The starting design was a 77-residue minibinder of four helices, modelled against integration host factor subunit alpha from Vibrio.

Target sequence: MTDTTLEKNLTKKDIVQRLVDQHNFTTKDATALVETFFNEIKETIAGGEPLKLSNFGNFNINHKRSRPGRNPKTGDEVMISERRVVTFSPSDNFKNEVQTAFESRL

Starting design: SPDEMSPRSRARYRIAADLLESRIRRNPGAGTEDLKEILAELEAALRSNSRRRGLFAAMGFFAYVRYGRRLRAFFRQ

In silico complex, binder last:
């Protein structure tokens, strides 16, 4: 599979690990910092308004309806609950900064 | 006002600023400049009681961690 990794979302675990490995945070402090910022962003988005930041990008909420699923252990059909999915769309300026950083590591 | 921080948001940003300050103090020198910029943005947001400014700092933090580069243009106009 061809991977367009510059567009792949970074998980909280990935962010925590990078803070530990590259910025000499303890796992506890990195986790607390990431959780703090994530909760603030989630609270803003939960108010129902998209968050748009010039030169960075947009966070959008996609509401996923309940849908049928299957318990992989028993095979029984189960309902997967309604949920919110947050997506991020980076700006052109932000993408350009990433491209510049990628090219400069050589 | 619509841009005013809630008390909960203000407390969260204070915690984040304290964690950054502690990390910088514990291990000062080369490699802390980006953390200092993020801390400065958080402190400015707290001084102005600005919700959007706080969110801008938070997003700058994730951008830095995601891409590993100081993004001066991101924090400047």
């Amino acid at each position: 599979m061809t991977d367009t990794t510059l567009e792949k979302n970074l998980t909280k675990k990935d962010i925590v690990q990078r803070l530990v490995d590259q910025h000499n945070f303890t796992t506890k402090d990195a986790t607390a910092l990431v959780e703090t910022f994530f909760n603030e962003i989630k609270e803003t988005i939960a108010g129902g308004e998209p968050l748009k930041l010039s030169n960075f990008g947009n966070f959008n909420i996609n509401h996923k309806r309940s849908r049928p699923g299957r318990n992989p252990k028993t095979g029984d059909e189960v309902m997967i609950s309604e949920r919110r999915v947050v997506t991020f769309s980076p700006s052109d300026n932000f993408k350009n900064e990433v491209q510049t950083a990628f090219e400069s590591r050589l | 006002s619509p841009d005013e921080m809630s008390p909960r948001s203000r407390a969260r940003y204070r915690i984040a600023a304290d964690l950054l300050e502690s990390r910088i103090r514990r291990n000062p020198g080369a490699g802390t400049e980006d953390l200092k910029e993020i801390l400065a943005e958080l402190e400015a947001a707290l001084r102005s009681n600005s919700r959007r400014r706080g969110l801008f700092a938070a997003m700058g933090f994730f951008a830095y961690v995601r891409y590993g580069r100081r993004l001066r243009a991101f924090f400047r106009q």

No binding was measured; all structures and outcomes here are computed predictions.

The binder's first helix lay along target Asp29 to Glu43, with binder Arg12 salt-bridged to target Glu40 and Glu43. Its third helix covered a hydrophobic surface including target Ile15, Phe37, Ile41, Leu53 and Phe56, and its fourth reached target Phe94 and Glu97. Each trial swapped binder residues in the best design so far, called the parent.

## Trial 1

Arginine went in place of Phe56, which touched target Leu53, and leucine in place of loop residue Arg69, which touched target Ala101. Predicted engagement of the target intensified, and both swaps were kept. Arg56 retained the old contact, while Leu69 settled against target Phe94, Glu97 and Val98, a largely hydrophobic patch that probably suited leucine.

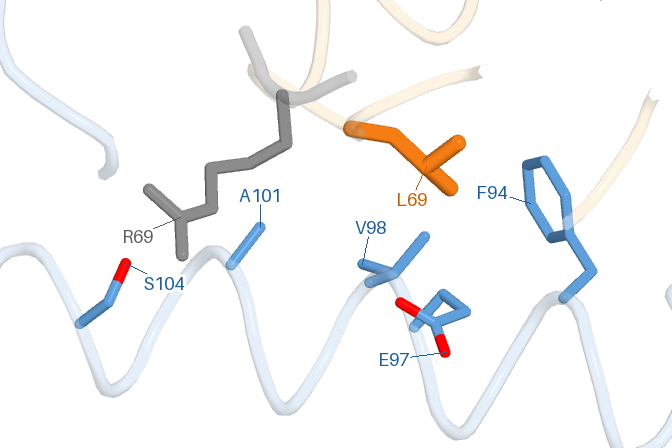
Leucine (orange) in place of Arg69 (gray), with target Phe94, Glu97, Val98 and Ala101 (blue). Each close-up shows one of several predicted models, with close polar atoms joined by dashes; only those that persist from model to model count as bonds in the text.

## Trial 2

This trial put histidine in place of Tyr13, tryptophan in place of Phe62 and glutamine in place of Tyr64. Tyr13 and Phe62 had both met target Phe37, and Tyr64 had hydrogen-bonded to target His23. These swaps yielded a far looser predicted binder, which could not be placed reliably. Tryptophan may have overfilled the hydrophobic core of the interface.

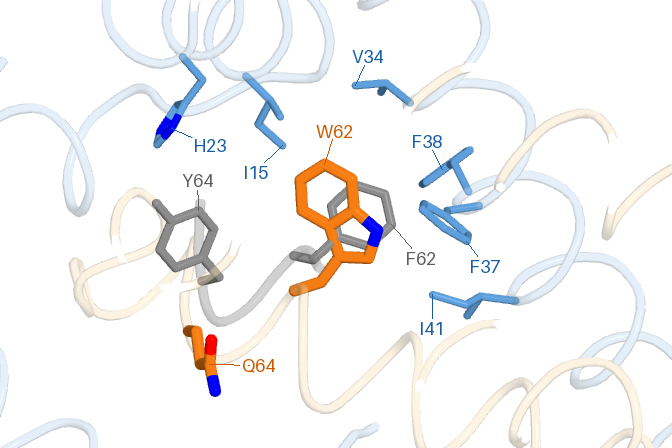
Tryptophan in place of Phe62 and glutamine in place of Tyr64, overlaid on the parent's pose, with target Ile15, His23 and Phe37.

## Trial 3

Lysine went in place of Arg23, valine in place of Arg52 and glutamine in place of Met59. Arg23 had hydrogen-bonded to the target backbone, Arg52 had grazed target Leu53, and Met59 had rested among target Leu53, Phe56, Phe59 and Phe88. Adding these swaps was expected to weaken binding. Lys23 kept the hydrogen bonds, but Gln59 lost target Phe88, and its polar amide probably suited that oily pocket poorly.

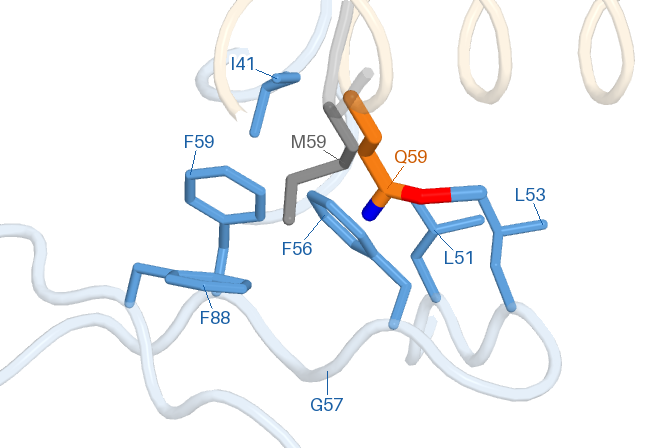
Glutamine in place of Met59, with target Leu53, Phe56, Phe59 and Phe88.

## Trial 4

Alanine in place of Gly60 and proline in place of Ala73 changed residues that only brushed target Phe56 and Asn55, respectively. Seemingly, predicted affinity was about the same as the parent's, and neither swap was kept. Ala60 leaned on target Phe56, but binder Tyr67 lost a backbone hydrogen bond to target Arg105, perhaps offsetting that gain.

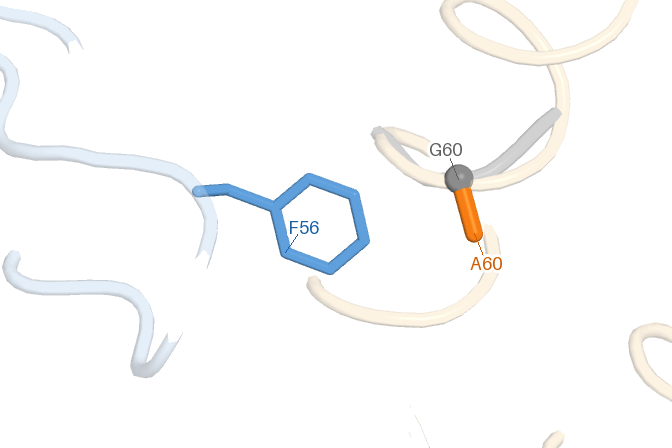
Alanine in place of Gly60, with target Phe56.

## Trial 5

Leucine went in place of Phe62, which touched target Ile15, Val34, Phe37, Phe38 and Ile41, and proline again in place of Ala73. Modelled engagement intensified, and both swaps were carried forward. Leu62 held target Ile15, Phe37 and Phe38, while Pro73 met target Glu97 and made a backbone hydrogen bond to target Asn93. Since proline had brought no net gain in trial 4, the smaller leucine may have let the binder seat better.

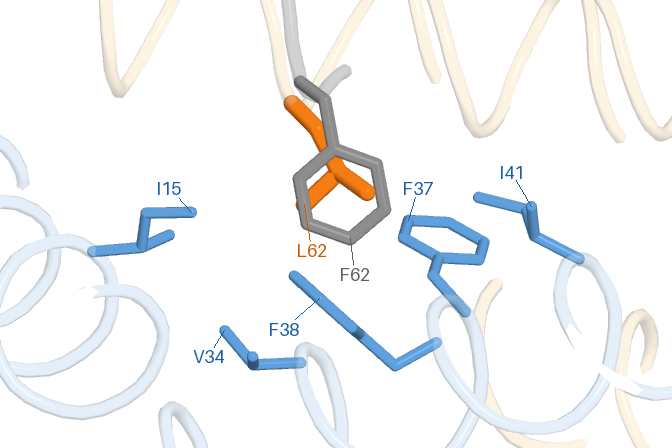
Leucine in place of Phe62, with target Ile15, Phe37 and Phe38.

## Trial 6

The swaps were tryptophan in place of Ser9, arginine in place of Leu69 and leucine in place of Pro73. Ser9 had hydrogen-bonded to target Glu40, and the others had adjoined target Glu97. Together they yielded a far looser binder in the prediction. No dependable placement emerged, possibly because two separate anchoring sites were disturbed at once.

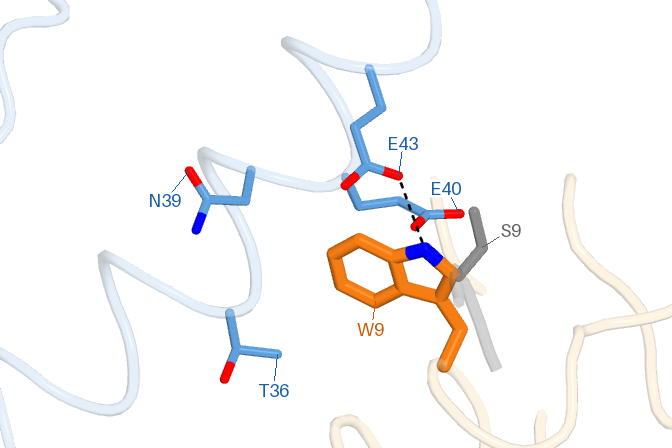
Tryptophan in place of Ser9, with target Thr36, Asn39, Glu40 and Glu43.

## Trial 7

Tyrosine went in place of Ala16, isoleucine in place of Arg52 and histidine in place of Pro73. The old residues touched target Phe37, Leu53 and Glu97, respectively. These additions were predicted to make binding far weaker. His73 hydrogen-bonded to target Glu97 and Tyr16 reached target Leu33, but binder Tyr13 and Leu42 both lost target Phe37. The bulky new tyrosine may have wedged them away.

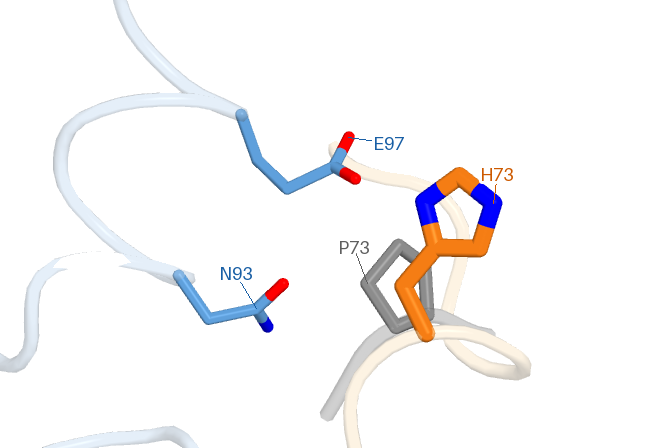
Histidine in place of Pro73, with target Asn93 and Glu97.

## Trial 8

This trial put valine in place of Ala58, histidine in place of Leu69 and tyrosine in place of Phe74. Ala58 had touched target Phe37, and the other two shared target Phe94 and Glu97. Computed affinity appeared lower than the parent's. Val58 added target Ile41, but His69 and Tyr74 made no lasting contact, suggesting that their patch preferred nonpolar side chains.

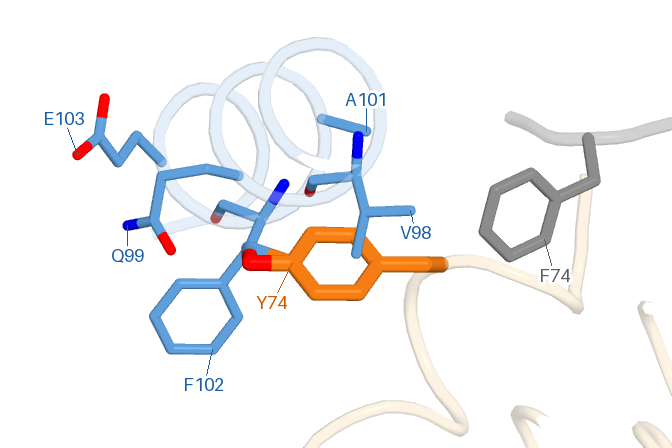
Tyrosine in place of Phe74, with the parent overlaid on the new pose, near target Val98, Ala101 and Phe102.

## Trial 9

Serine went in place of Thr32, phenylalanine in place of Met59 and alanine in place of Gly60. Thr32 lay off the interface, Met59 touched target Ile41, Phe56 and Phe59, and Gly60 skimmed target Phe56. Predicted engagement intensified, and this variant became the parent. Binder Phe59 added target Leu53, and Ala60 rested on target Phe56. The aromatic ring probably filled the pocket better, though its effect was not isolated.

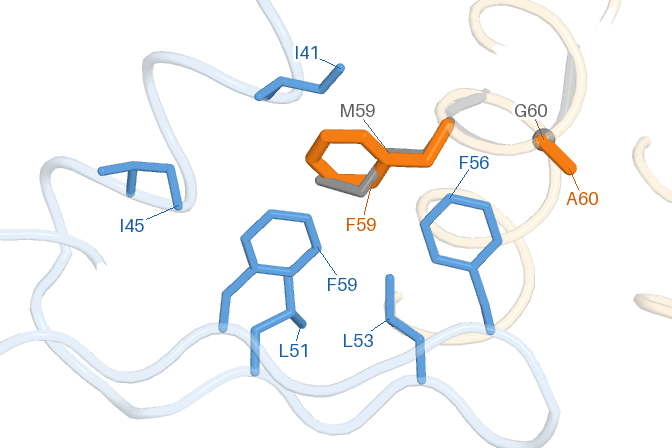
Phenylalanine in place of Met59 and alanine in place of Gly60, with target Ile41, Leu53, Phe56 and Phe59.

## Trial 10

Arginine went in place of Ser50, a loop residue clear of the target, and phenylalanine in place of Tyr67, whose backbone hydrogen-bonded to target Arg105. The pair yielded a looser modelled binder. That bond disappeared, as did the one from binder Pro73 to target Asn93. Neither involved the tyrosine hydroxyl, so the effect was probably indirect.

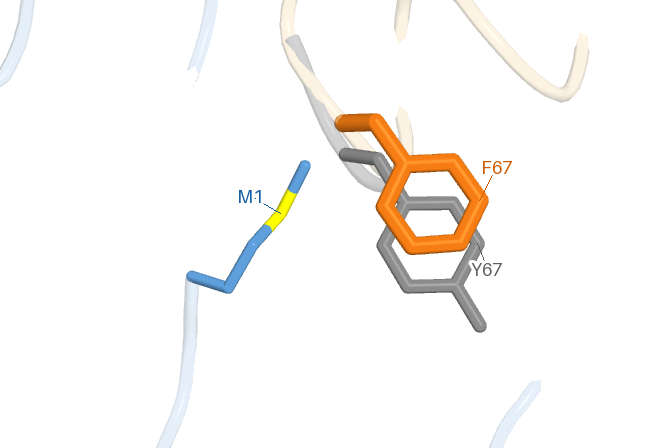
Phenylalanine in place of Tyr67, with target Met1.

## Trial 11

The swaps were arginine in place of Lys36, methionine in place of Phe59 and alanine in place of Pro73. Lys36 had no stable target partner, binder Phe59 filled the hydrophobic pocket, and Pro73 met target Asn93 and Glu97. Adding them was expected to weaken binding. Met59 lost target Leu53 and Ala73 only grazed target Glu97; either loss could have contributed.

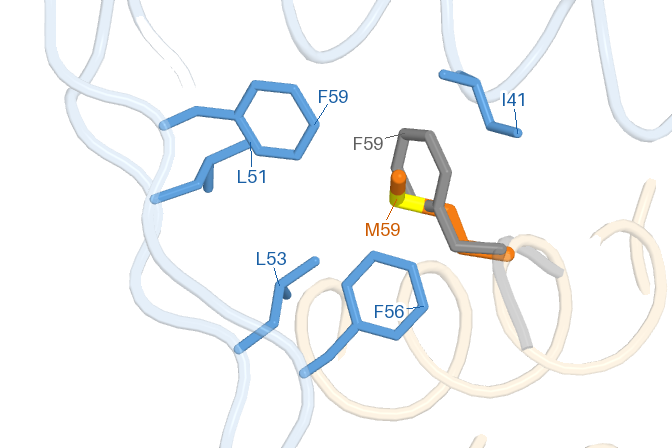
Methionine in place of binder Phe59, with target Ile41, Leu53, Phe56 and Phe59.

## Trial 12

Glutamate in place of Arg14 and arginine in place of Ser50 changed two positions outside the interface. Predicted affinity seemed about equal to the parent's, so the parent stayed. Neither new residue engaged the target, and shifts elsewhere, including a salt bridge from binder Arg51 to target Glu40, brought no evident benefit.

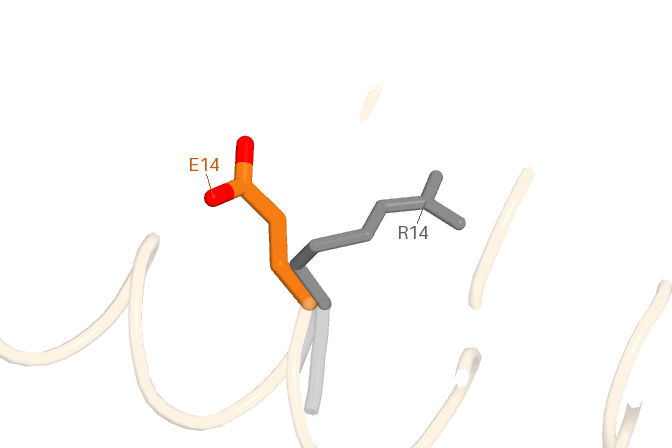
Glutamate in place of Arg14, with no target residue close enough to draw.

## Trial 13

Glutamine went in place of Ala30, aspartate in place of Leu35 and histidine in place of Phe74. Ala30 was free of the target, Leu35 touched target Phe25, and Phe74 touched target Phe56, Phe94 and Glu97. Modelled engagement waned sharply. Asp35 merely brushed target His23, and His74 found no steady partner. Polar groups at two hydrophobic contacts were the likely cause.

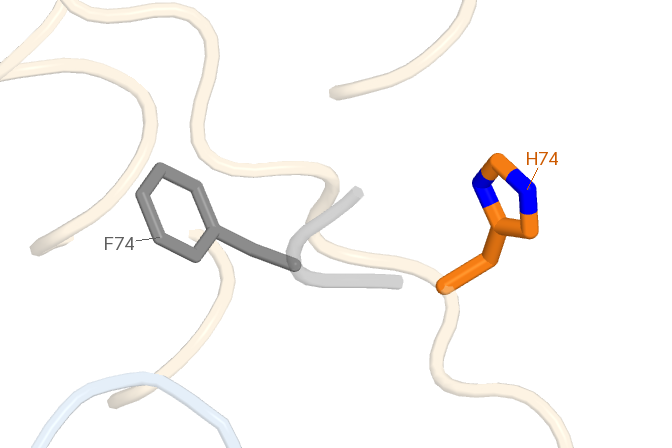
Histidine in place of Phe74, with the parent overlaid on the new pose and no target residue close enough to draw.

## Trial 14

Arginine went in place of both Ala11 and Ser50, neither of which held the target. These swaps yielded a looser predicted binder. The new arginines also stayed unengaged, while binder Arg56 lost target Leu53 and Ser54. The contacts did not explain how these peripheral swaps had that effect.

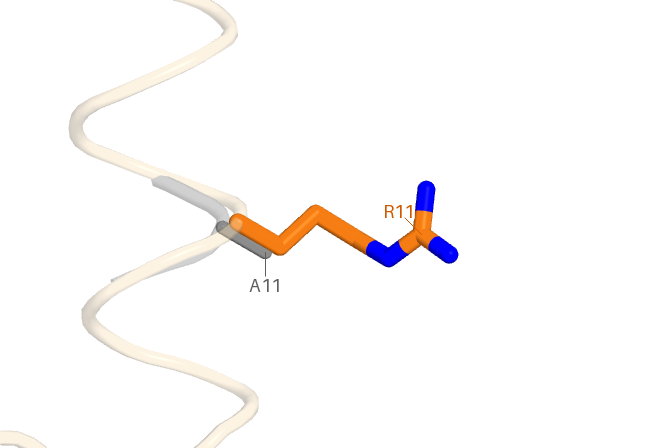
Arginine in place of Ala11, with no target residue within drawing range.

## Trial 15

This trial put arginine in place of Ala11, glutamate in place of Arg14 and arginine in place of Glu43, all off the binder's contact face. Adding them was expected to make little difference to binding, and none was kept. The new side chains made no lasting target contact and presumably faced solvent.

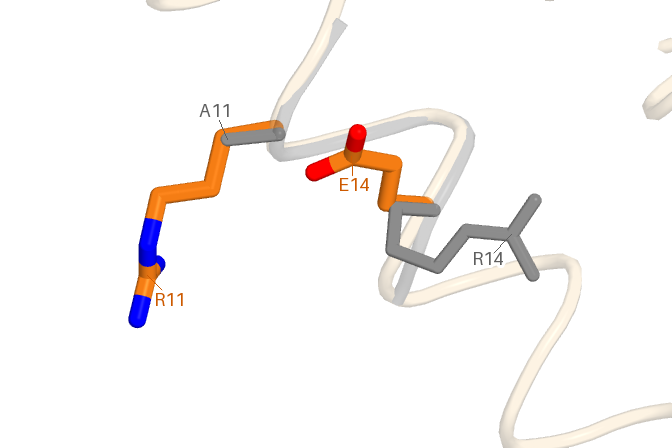
Arginine in place of Ala11 and glutamate in place of Arg14, with no target residue near enough to show.

## Trial 16

Arginine went in place of Ser9, threonine in place of Ala30 and tryptophan in place of Ala60. Ser9 had hydrogen-bonded to target Glu40, Ala30 was unengaged, and Ala60 had touched target Phe56. Computed affinity appeared far lower than the parent's. Arg9 formed salt bridges with target Glu40 and Glu43, but binder Arg8 lost its own to the latter. Trp60 lost hold of the target, probably being too large for the space.

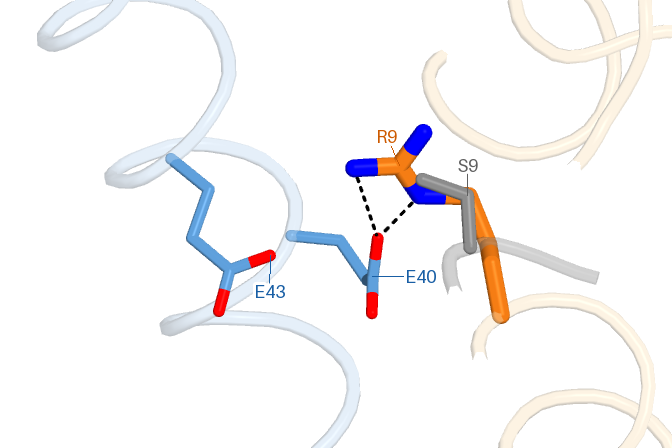
Arginine in place of Ser9, with target Glu40 and Glu43.

## Trial 17

Methionine went in place of binder Phe59, in the hydrophobic pocket, and alanine in place of both Leu69 and Pro73, beside target Glu97. Predicted engagement waned. Ala73 preserved proline's contacts, but Met59 lost target Leu53 and Ala69 lost target Phe94 and Val98. Reduced hydrophobic packing was the likely reason.

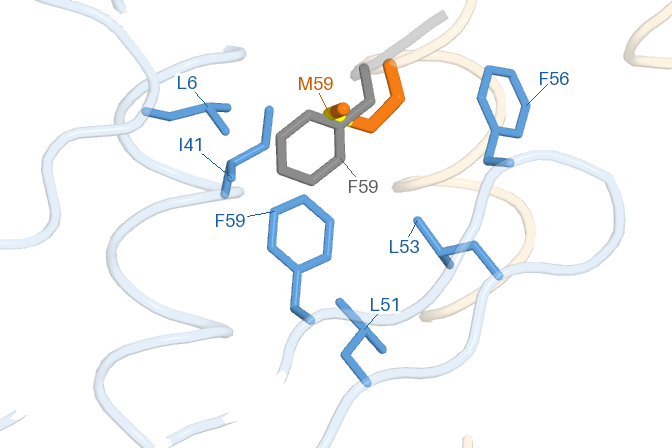
Methionine in place of binder Phe59, with target Ile41, Leu51, Leu53, Phe56 and Phe59.

## The final design and what the target wants

The best design came from trial 9 and was predicted to bind far better than the starting one. It carried Ser32, Arg56, Phe59, Ala60, Leu62, Leu69 and Pro73.

Final design: SPDEMSPRSRARYRIAADLLESRIRRNPGAGSEDLKEILAELEAALRSNSRRRGLRAAFAFLAYVRYGLRLRPFFRQ

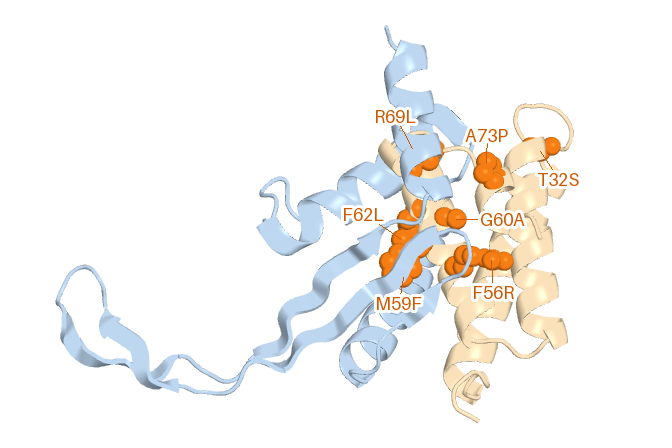
The final complex, with the target pale blue, the binder pale orange and the side chains that differ from the start as orange spheres.

The predictions favored a hydrophobic third helix with closely fitted side chains: phenylalanine at binder position 59 for the pocket around target Leu53, alanine at 60 and leucine at 62, alongside the unchanged Leu55, Phe61 and Val65. They also favored nonpolar residues at the edges, with binder Leu69 and Phe74 on target Phe94, binder Pro73 beside target Glu97, and binder Leu35 on target Phe25. Polar support came from binder Arg8, Ser9 and Arg12 facing target Glu40 and Glu43, and from the backbone of binder Tyr67.

Because swaps always came in groups, the things to avoid were inferred: bulky rings at binder positions 9, 16, 60 and 62, polar side chains at 35, 59, 69 and 74, and less hydrophobic bulk at 59 or 69. Changing charges away from the interface brought no predicted gain.